Antibody variants against a deazaflavin-dependent oxidoreductase

Our target was a deazaflavin-dependent oxidoreductase of the nitroreductase family, from Actinomycetota. The site brought together helices, strands and loops, with aromatic side chains among polar and charged ones.

The target sequence was: MSKTITQNATPPTPIIDSPTDWVRKHINTYVATDGADGHNYKGVMSMLLTTQGRKTGAWNRSALFYGSDGDDVILIASNGGAPKHPLWYENLVQNAQVWVQVGSDKYWATAIVTDPQDPLSQHSRLWALMCEVWPAYNEYQVTADAVGRVIPLVILRRN

We started from this antibody Fv: VH: QVQLQQSGPRLVRPSQTLSLTCAISGDSILTGFRAWSWIRQSPSRGLEWLGRTYRYETLRNDYAVSVKSRITVNPDTSRNQFTLQLNSVTPEDTALYYCARSLIFLELFNLPFDYWGQGTLVTVSS VL: QSALTQPASVSGSPGQSITISCTGTSSDIGLNLFVSWYQQHPDKAPKVLLYELDERASGVSSRFSGSKSGNTASLTISGLQAEDQADYHCSSFLSPSRLVFGGGTKLTVL

The two are predicted to dock like this:
């Protein structure tokens, strides 16, 4: 492992936040309070994920609910069961190095996509874990099945 | 102040298409993270959400499973309005129809309907 | 889709407190943050009272409060007033294709 990356890796700049209103307010509060307000969103845990846009090179920040598996952050690219994956997922497929904030903890992580056809990828176990976080994910997969999309799981592992 | 004004016919024959329009003032259908829904109310079914149109990354529509095969919700950005089209109606589609706005939160969650149209009673009969 | 179960009616006298229940599954209620309550007077559109279980919408009196225990969400109206006589609906958002309402509760004020 090269030591070209510092222990306190610098966040990407500039960061482009999601537009408008409610989500932007949530992100702003999360950032301004270093996660003290927003991390626990009424019993559901949320995080900020910053991914690099594949066309623009810009760093885009999203707010997401997440699950934990040990030290790993687990995400579901549900996109509400829509036919296409969310843009943040498509970004991290192209560049798996992502900036993460979970509460006050901020770090670079490597995104790892699970394979539902590979039992070593832990897809089924992590899916069940995420349904304990938010049971609607099963309904999202039912919707996605109708249009032939398998919803990906993403593991964010701290570098 | 956001206001939603509905228009459209009140009488529709079975097998025809029910079409309603909702005009928006005080807000813009172009603004992201807002959903524009149709909801109906009948004595036998109570309130029933039918579908929504919204911008989140791209233009999207979500429809309730019960009507998905027959429904279209179309935005009209040039007129700042959106329409309901419900095909192949039967008398069971007789209801008081509302349009409504909601905000969208994380994971496309629909926040509560904070602005409603005045309602349009649509009767489907032969 | 699963229905949210509300009592068909409840009644109370002015000044009393009443509670309206909304029971569903763990996915619709128990583990769900996006539960809302609406008030609907005769011949009027519903008006949001509470969202995200217990957040009051702008302009809603503090006499209205919300809570959840297990798979039951509750709307409590304290200091009951004549104008509270209305229908009350709960709702939950489960997924983009599934947003459900309870059957509604008619509140009669003596």
């Amino acid at each position: 492992m090269s030591k070209t990356i510092t222990q306190n890796a610098t966040p990407p700049t500039p960061i482009i936040d999601s537009p408008t209103d409610w989500v932007r307010k949530h992100i702003n509060t999360y950032v301004a309070t270093d996660g003290a307000d927003g991390h626990n969103y009424k019993g559901v845990m949320s995080m900020l994920l910053t991914t690099q846009g594949r066309k623009t090179g810009a760093w885009n920040r999203s707010a997401l609910f997440y699950g934990s598996d040990g030290d790993d952050v687990i995400l579901i690219a549900s996109n509400g069961g829509a036919p296409k994956h969310p843009l943040w997922y498509e970004n991290l497929v192209q560049n798996a190095q992502v900036w993460v904030q979970v509460g006050s903890d901020k770090y670079w992580a490597t995104a790892i996509v699970t394979d539902p056809q590979d039992p070593l990828s832990q897809h089924s176990r992590l899916w069940a874990l995420m349904c304990e976080v938010w049971p609607a994910y099963n309904e999202y997969q039912v919707t996605a099945d109708a249009v032939g999309r398998v919803i990906p799981l993403v593991i964010l592992r701290r570098n | 102040q956001v206001q939603l004004q509905q228009s459209g016919p009140r009488l529709v024959r079975p097998s025809q298409t029910l079409s309603l329009t909702c005009a928006i003032s005080g807000d813009s259908i172009l603004t992201g993270f807002r959903a524009w829904s149709w909801i109906r109310q009948s004595p036998s079914r109570g309130l029933e959400w039918l579908g929504r149109t919204y911008r989140y990354e791209t233009l999207r529509n979500d429809y309730a499973v019960s009507v998905k095969s027959r429904i279209t919700v179309n935005p009209d950005t040039s007129r700042n309005q959106f329409t309901l089209q419900l095909n192949s109606v039967t008398p069971e589609d007789t209801a008081l129809y509302y349009c409504a706005r909601s905000l969208i939160f994380l994971e496309l969650f629909n926040l509560p309907f904070d602005y409603w149209g005045q309602g349009t009673l649509v009767t489907v009969s032969s | 889709q699963s229905a949210l179960t509300q009592p068909a009616s409840v009644s109370g006298s002015p000044g009393q407190s009443i509670t309206i229940s909304c029971t569903g599954t763990s996915s619709d209620i128990g583990l769900n943050l996006f539960v809302s309550w609406y008030q609907q007077h005769p011949d009027k559109a519903p008006k949001v009272l509470l969202y995200e279980l217990d957040e009051r919408a702008s302009g809603v009196s503090s006499r209205f409060s919300g809570s959840k225990s297990g798979n039951t969400a509750s709307l409590t109206i304290s200091g009951l007033q004549a104008e509270d006589q209305a229908d009350y609906h709960c709702s939950s958002f489960l997924s983009p294709s599934r947003l459900v309402f309870g059957g509604g509760t008619k509140l009669t004020v003596l």

All structures and outcomes were computed, and none was measured experimentally. Numbering is sequential along each chain. Binder residues are marked heavy-chain or light-chain, and all others belong to the target. Each trial was compared with the reference, the best design up to that point.

Trial 1 was heavy-chain F109Y + light-chain P96L, which our calculations indicated was neutral toward complex formation. The pose shifted: the heavy-chain ring left Phe65, Trp134 and Tyr140 for Trp22, Val23, His26 and Tyr41, hydrogen bonding to His26. The light-chain position traded Gly80 and Tyr140 for Thr143. We kept the starting design.

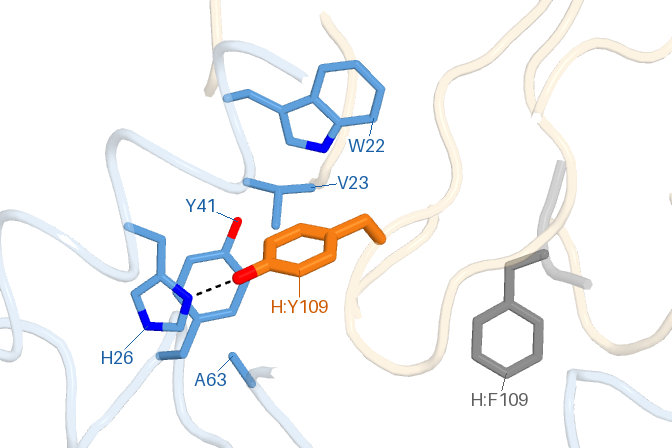
Heavy-chain F109Y, with the old binder overlaid on the new pose, shows the old side chain in gray, the new in orange, and target Trp22, Val23, His26 and Tyr41 in blue. Dashes in these pictures mark polar contacts in a single prediction; the text follows the consensus of the predictions, so the two can differ.

In trial 2 we examined heavy-chain F109L, and the result was a predicted gain in binding. This CDR-H3 leucine kept Trp134 but gave up Phe65 and Tyr140, while CDR-H2 moved its contacts from Leu87 toward Asn79 and Gly80. The smaller side chain may have let neighboring loops settle better. This became the reference.

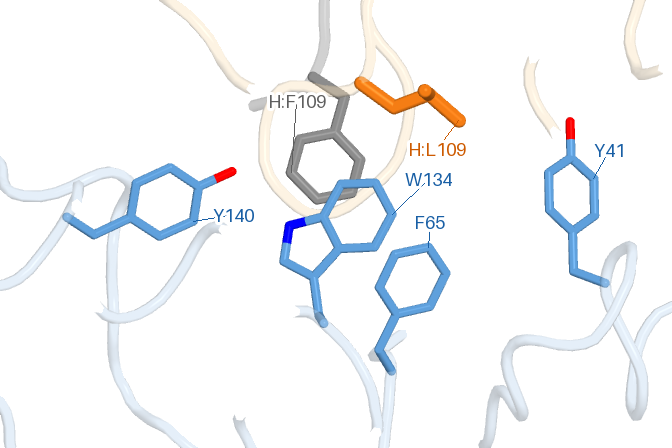
Heavy-chain F109L is shown with target Tyr41, Phe65, Trp134 and Tyr140.

Trial 3, heavy-chain E57S + L106A: predicted binding deteriorated sharply. The glutamate had hydrogen bonded to Asn79, and the leucine had rested against Val23, Ala63, Leu64 and Phe65. Alanine probably left that hydrophobic patch underfilled, but the variant could not be placed reliably, and either swap could have been responsible. We kept neither.

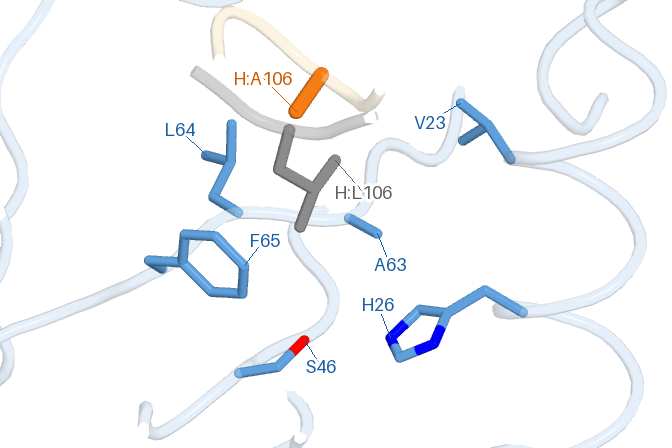
Heavy-chain L106A is shown with target Val23, Ala63, Leu64 and Phe65.

With heavy-chain L108Y + light-chain Y51F installed in trial 4, the antibody was predicted to be an inferior binder. The new tyrosine retained Gly80 and Tyr140 and added Asn79, but nearby heavy-chain contacts were lost, perhaps through crowding. The light-chain framework position made no steady target contact either way, though it could have acted indirectly. The reference stood.

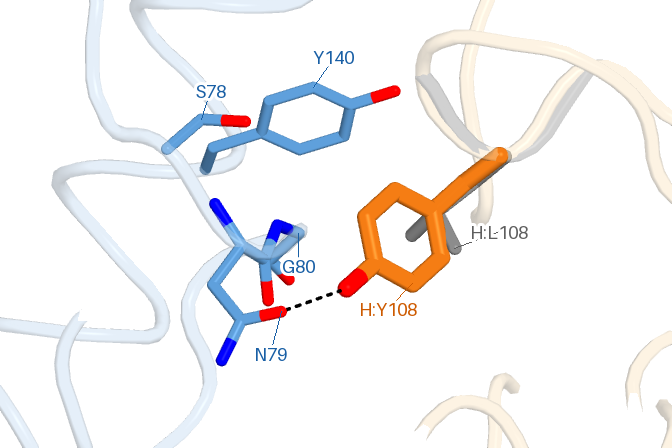
Heavy-chain L108Y appears beside target Asn79, Gly80 and Tyr140.

Trial 5 was heavy-chain E107D + light-chain F93Q, which our calculations indicated strongly disfavored complex formation. Aspartate preserved the hydrogen bonds to Ser78, Tyr137 and Tyr140, yet both swapped positions lost Trp134, and CDR-H2 lost bonds to Asn79 and Gly80. Reduced packing around the tryptophan may have contributed. We dropped the pair.

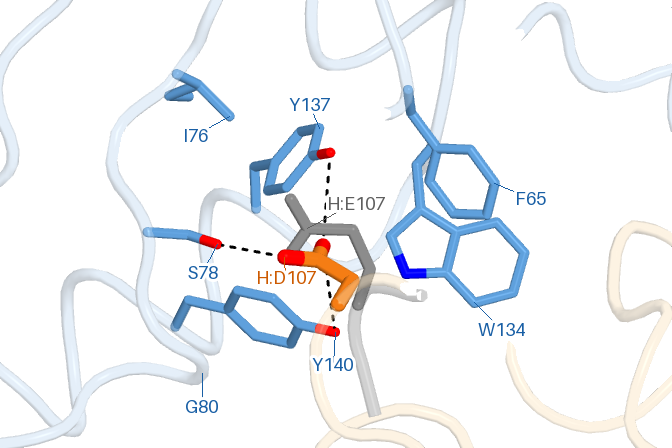
Heavy-chain E107D appears among target Phe65, Ser78, Trp134, Tyr137 and Tyr140.

Trial 6 examined heavy-chain G32E + light-chain L33N, and the result was a gain in modelled binding. The CDR-H1 glutamate only grazed Trp22, where glycine had made no steady contact. In CDR-L1, asparagine lay against Lys42 as leucine had, and its amide added a hydrogen bond to that residue's backbone. We could not separate their contributions, and both entered the reference.

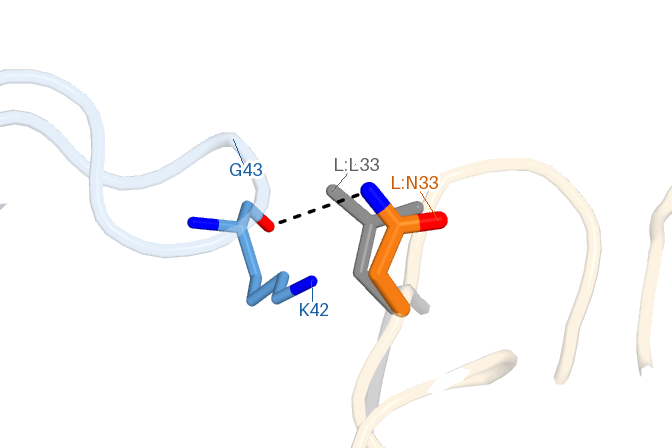
Light-chain L33N is drawn with target Lys42 and Gly43.

Trial 7, heavy-chain F33G + F105G: predicted binding improved. The first ring had contacted Thr20 and Trp22, and the second Val23, His26 and Tyr41, whereas the glycines scarcely reached the target. Several other contacts with Trp22 disappeared, but heavy-chain Leu106 now reached it, heavy-chain Glu32 met Pro19, and heavy-chain Arg34 formed a salt bridge with Asp21. Removing bulk may have let the loops reseat. Both swaps were carried forward.

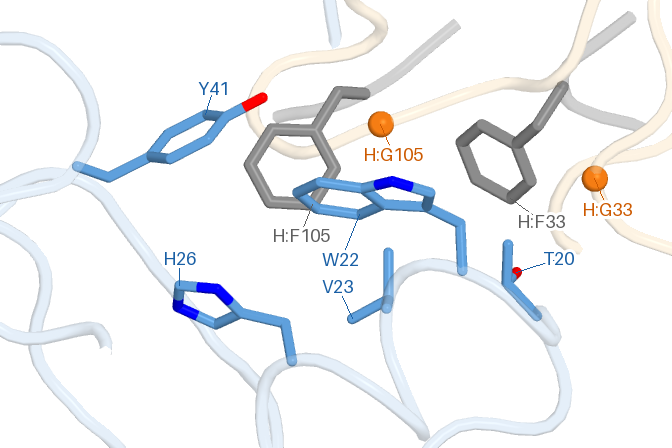
Heavy-chain F33G + F105G is drawn with target Thr20, Trp22, Val23, His26 and Tyr41.

With heavy-chain E107D installed alone in trial 8, the antibody was predicted to be an equivalent binder. The shorter acid still lay against Phe65 and bonded to Ser78, Tyr137 and Tyr140. This suggested that trial 5 had suffered from its light-chain swap or from the combination, although the reference had since changed. We retained glutamate.

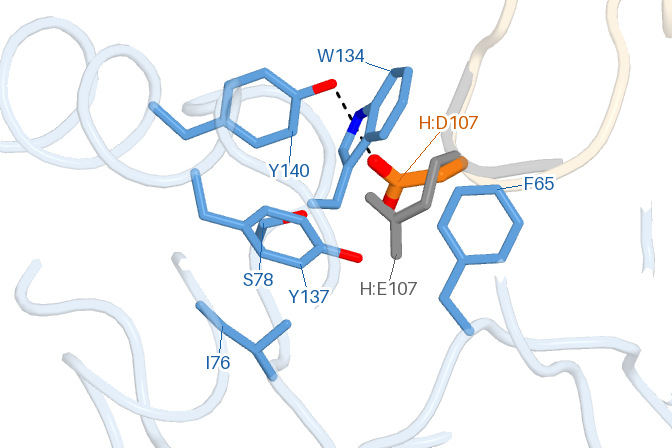
Heavy-chain E107D is shown with target Phe65, Ser78, Tyr137 and Tyr140.

Trial 9 was heavy-chain E57V + L106N, which our calculations indicated disfavored complex formation. Valine lost the glutamate's hydrogen bond to the Leu87 backbone and merely brushed Asn79. Asparagine kept Phe65 and bonded to His26 and the Ala63 backbone, but lost Trp22. The new bonds apparently could not repay what the two positions had surrendered, and we kept neither swap.

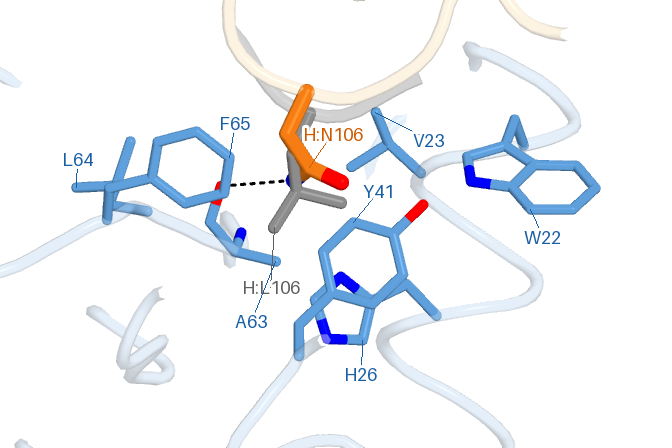
Heavy-chain L106N appears among target Trp22, His26, Ala63 and Phe65.

In trial 10 we examined heavy-chain R60Y + light-chain N33E, and the result was parity in predicted binding. Tyrosine preserved the arginine's hydrogen bond to Asn79 and added packing against Ala82 and Pro83. Glutamate stayed against Lys42 but lost the backbone bond. The effects may have been small or offsetting, and the reference stayed.

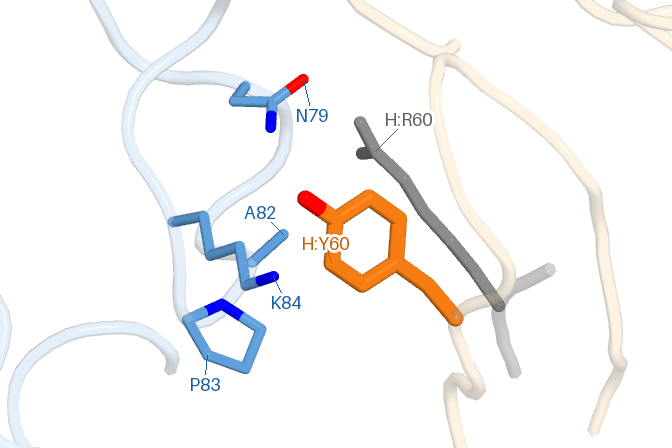
Heavy-chain R60Y appears beside target Asn79, Ala82 and Pro83.

Trial 11, light-chain E55D + R98K: computed binding held steady. Aspartate maintained the salt bridge to Lys42. Lysine lost the arginine's bridge to Glu139, and light-chain Ser95 lost its bond there too, suggesting that these Glu139 interactions contributed little. Neither swap was retained.

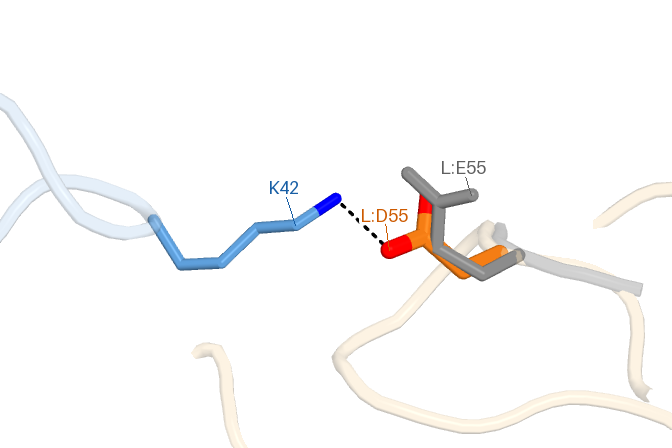
Light-chain E55D is drawn with target Lys42.

With light-chain N32M + L53V installed in trial 12, the antibody was expected to bind about equally well. Methionine leaned on Trp134 just as asparagine had, so this contact seemed not to require an amide. The other position had no lasting target contact before or after. The reference was unchanged.

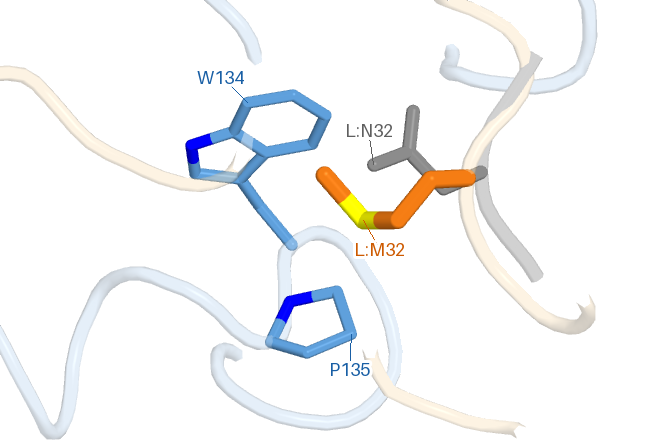
Light-chain N32M is shown with target Trp134 and Pro135.

Trial 13 was light-chain E52V + S97E, which our calculations indicated disfavored complex formation. Valine still touched Lys42 but lost the packing and hydrogen bond with Tyr41, and light-chain Asp54 lost its salt bridge to Lys42. The new CDR-L3 glutamate bonded to Thr143, which serine had only skimmed. Disrupting the acidic CDR-L2 network probably outweighed that addition, and we set the pair aside.

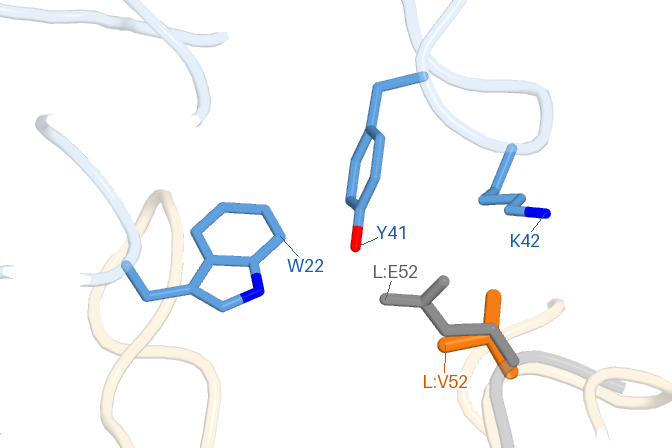
Light-chain E52V appears with target Trp22, Tyr41 and Lys42.

Trial 14 examined heavy-chain L111R + light-chain S95A, and the result was predicted parity with the reference, which we kept. Arginine's long side chain preserved the leucine's contact with Trp22 and added a hydrogen bond to Tyr41. Alanine kept Tyr140 but, lacking a hydroxyl, lost the bond to Glu139, which again looked dispensable.

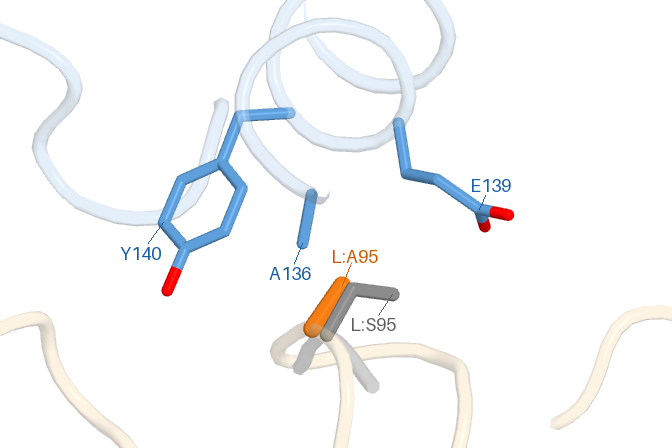
Light-chain S95A is drawn with target Ala136, Glu139 and Tyr140.

Trial 15, heavy-chain L109I + light-chain N33D: modelled binding held steady. Isoleucine kept Trp134 and added Phe65, consistent with either aliphatic isomer fitting here. Aspartate touched Lys42 without the backbone hydrogen bond, suggesting, like trial 10, that this bond was not essential. We adopted neither swap.

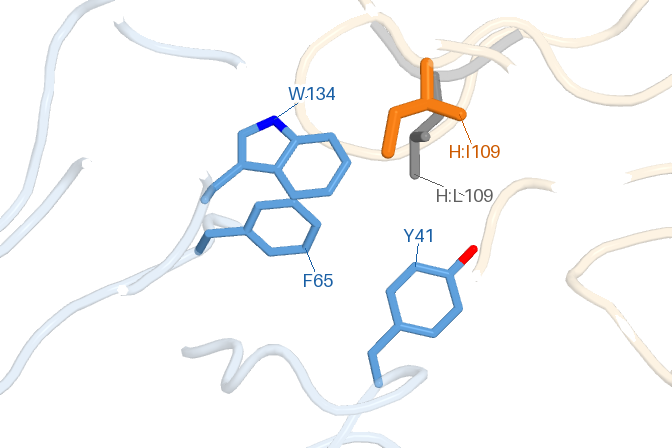
Heavy-chain L109I is shown with target Tyr41, Phe65 and Trp134.

With heavy-chain R34H + L108Q installed in trial 16, the antibody was predicted to be an equivalent binder. Histidine replaced the salt bridge to Asp21 with a hydrogen bond. Glutamine kept the leucine's Gly80 contact, bonded to that backbone and reached Asn79, so this loop seemed to accept a polar partner. The reference stood.

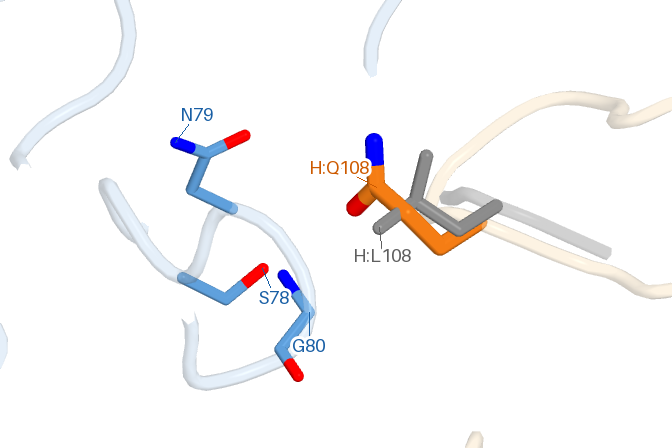
Heavy-chain L108Q appears beside target Ser78, Asn79 and Gly80.

The best design overall was therefore that of trial 7, carrying heavy-chain G32E + F33G + F105G + F109L and light-chain L33N. It was predicted to bind far better than the start, with a confidently modelled interface.

Its sequence was: VH: QVQLQQSGPRLVRPSQTLSLTCAISGDSILTEGRAWSWIRQSPSRGLEWLGRTYRYETLRNDYAVSVKSRITVNPDTSRNQFTLQLNSVTPEDTALYYCARSLIGLELLNLPFDYWGQGTLVTVSS VL: QSALTQPASVSGSPGQSITISCTGTSSDIGLNNFVSWYQQHPDKAPKVLLYELDERASGVSSRFSGSKSGNTASLTISGLQAEDQADYHCSSFLSPSRLVFGGGTKLTVL

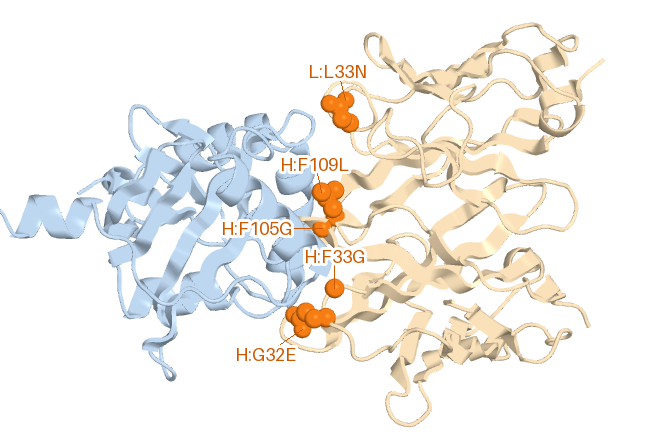
The whole final complex shows the target in pale blue and the binder in pale orange, with side chains that differ from the start as orange spheres.

So what did this target want? In CDR-H3, the predictions favored a hydrophobic heavy-chain Leu106 against Trp22, His26, Ala63 and Phe65, an acid of either length at heavy-chain 107 for Ser78 and Tyr137, and leucine or isoleucine at heavy-chain 109 beside Trp134. They preferred glycines to phenylalanines at heavy-chain 33 and 105, tested as a pair. Around that core, they favored an acidic CDR-L2 facing Tyr41 and Lys42 and accepted several polar side chains at light-chain 33, while contacts with Glu139 seemed negotiable.

The predictions argued against replacing heavy-chain Glu57 and Leu106 together. They also disfavored variants that removed the ring of light-chain Phe93, removed the acid of light-chain Glu52, or put tyrosine at heavy-chain 108, although each of those swaps was tested only alongside another.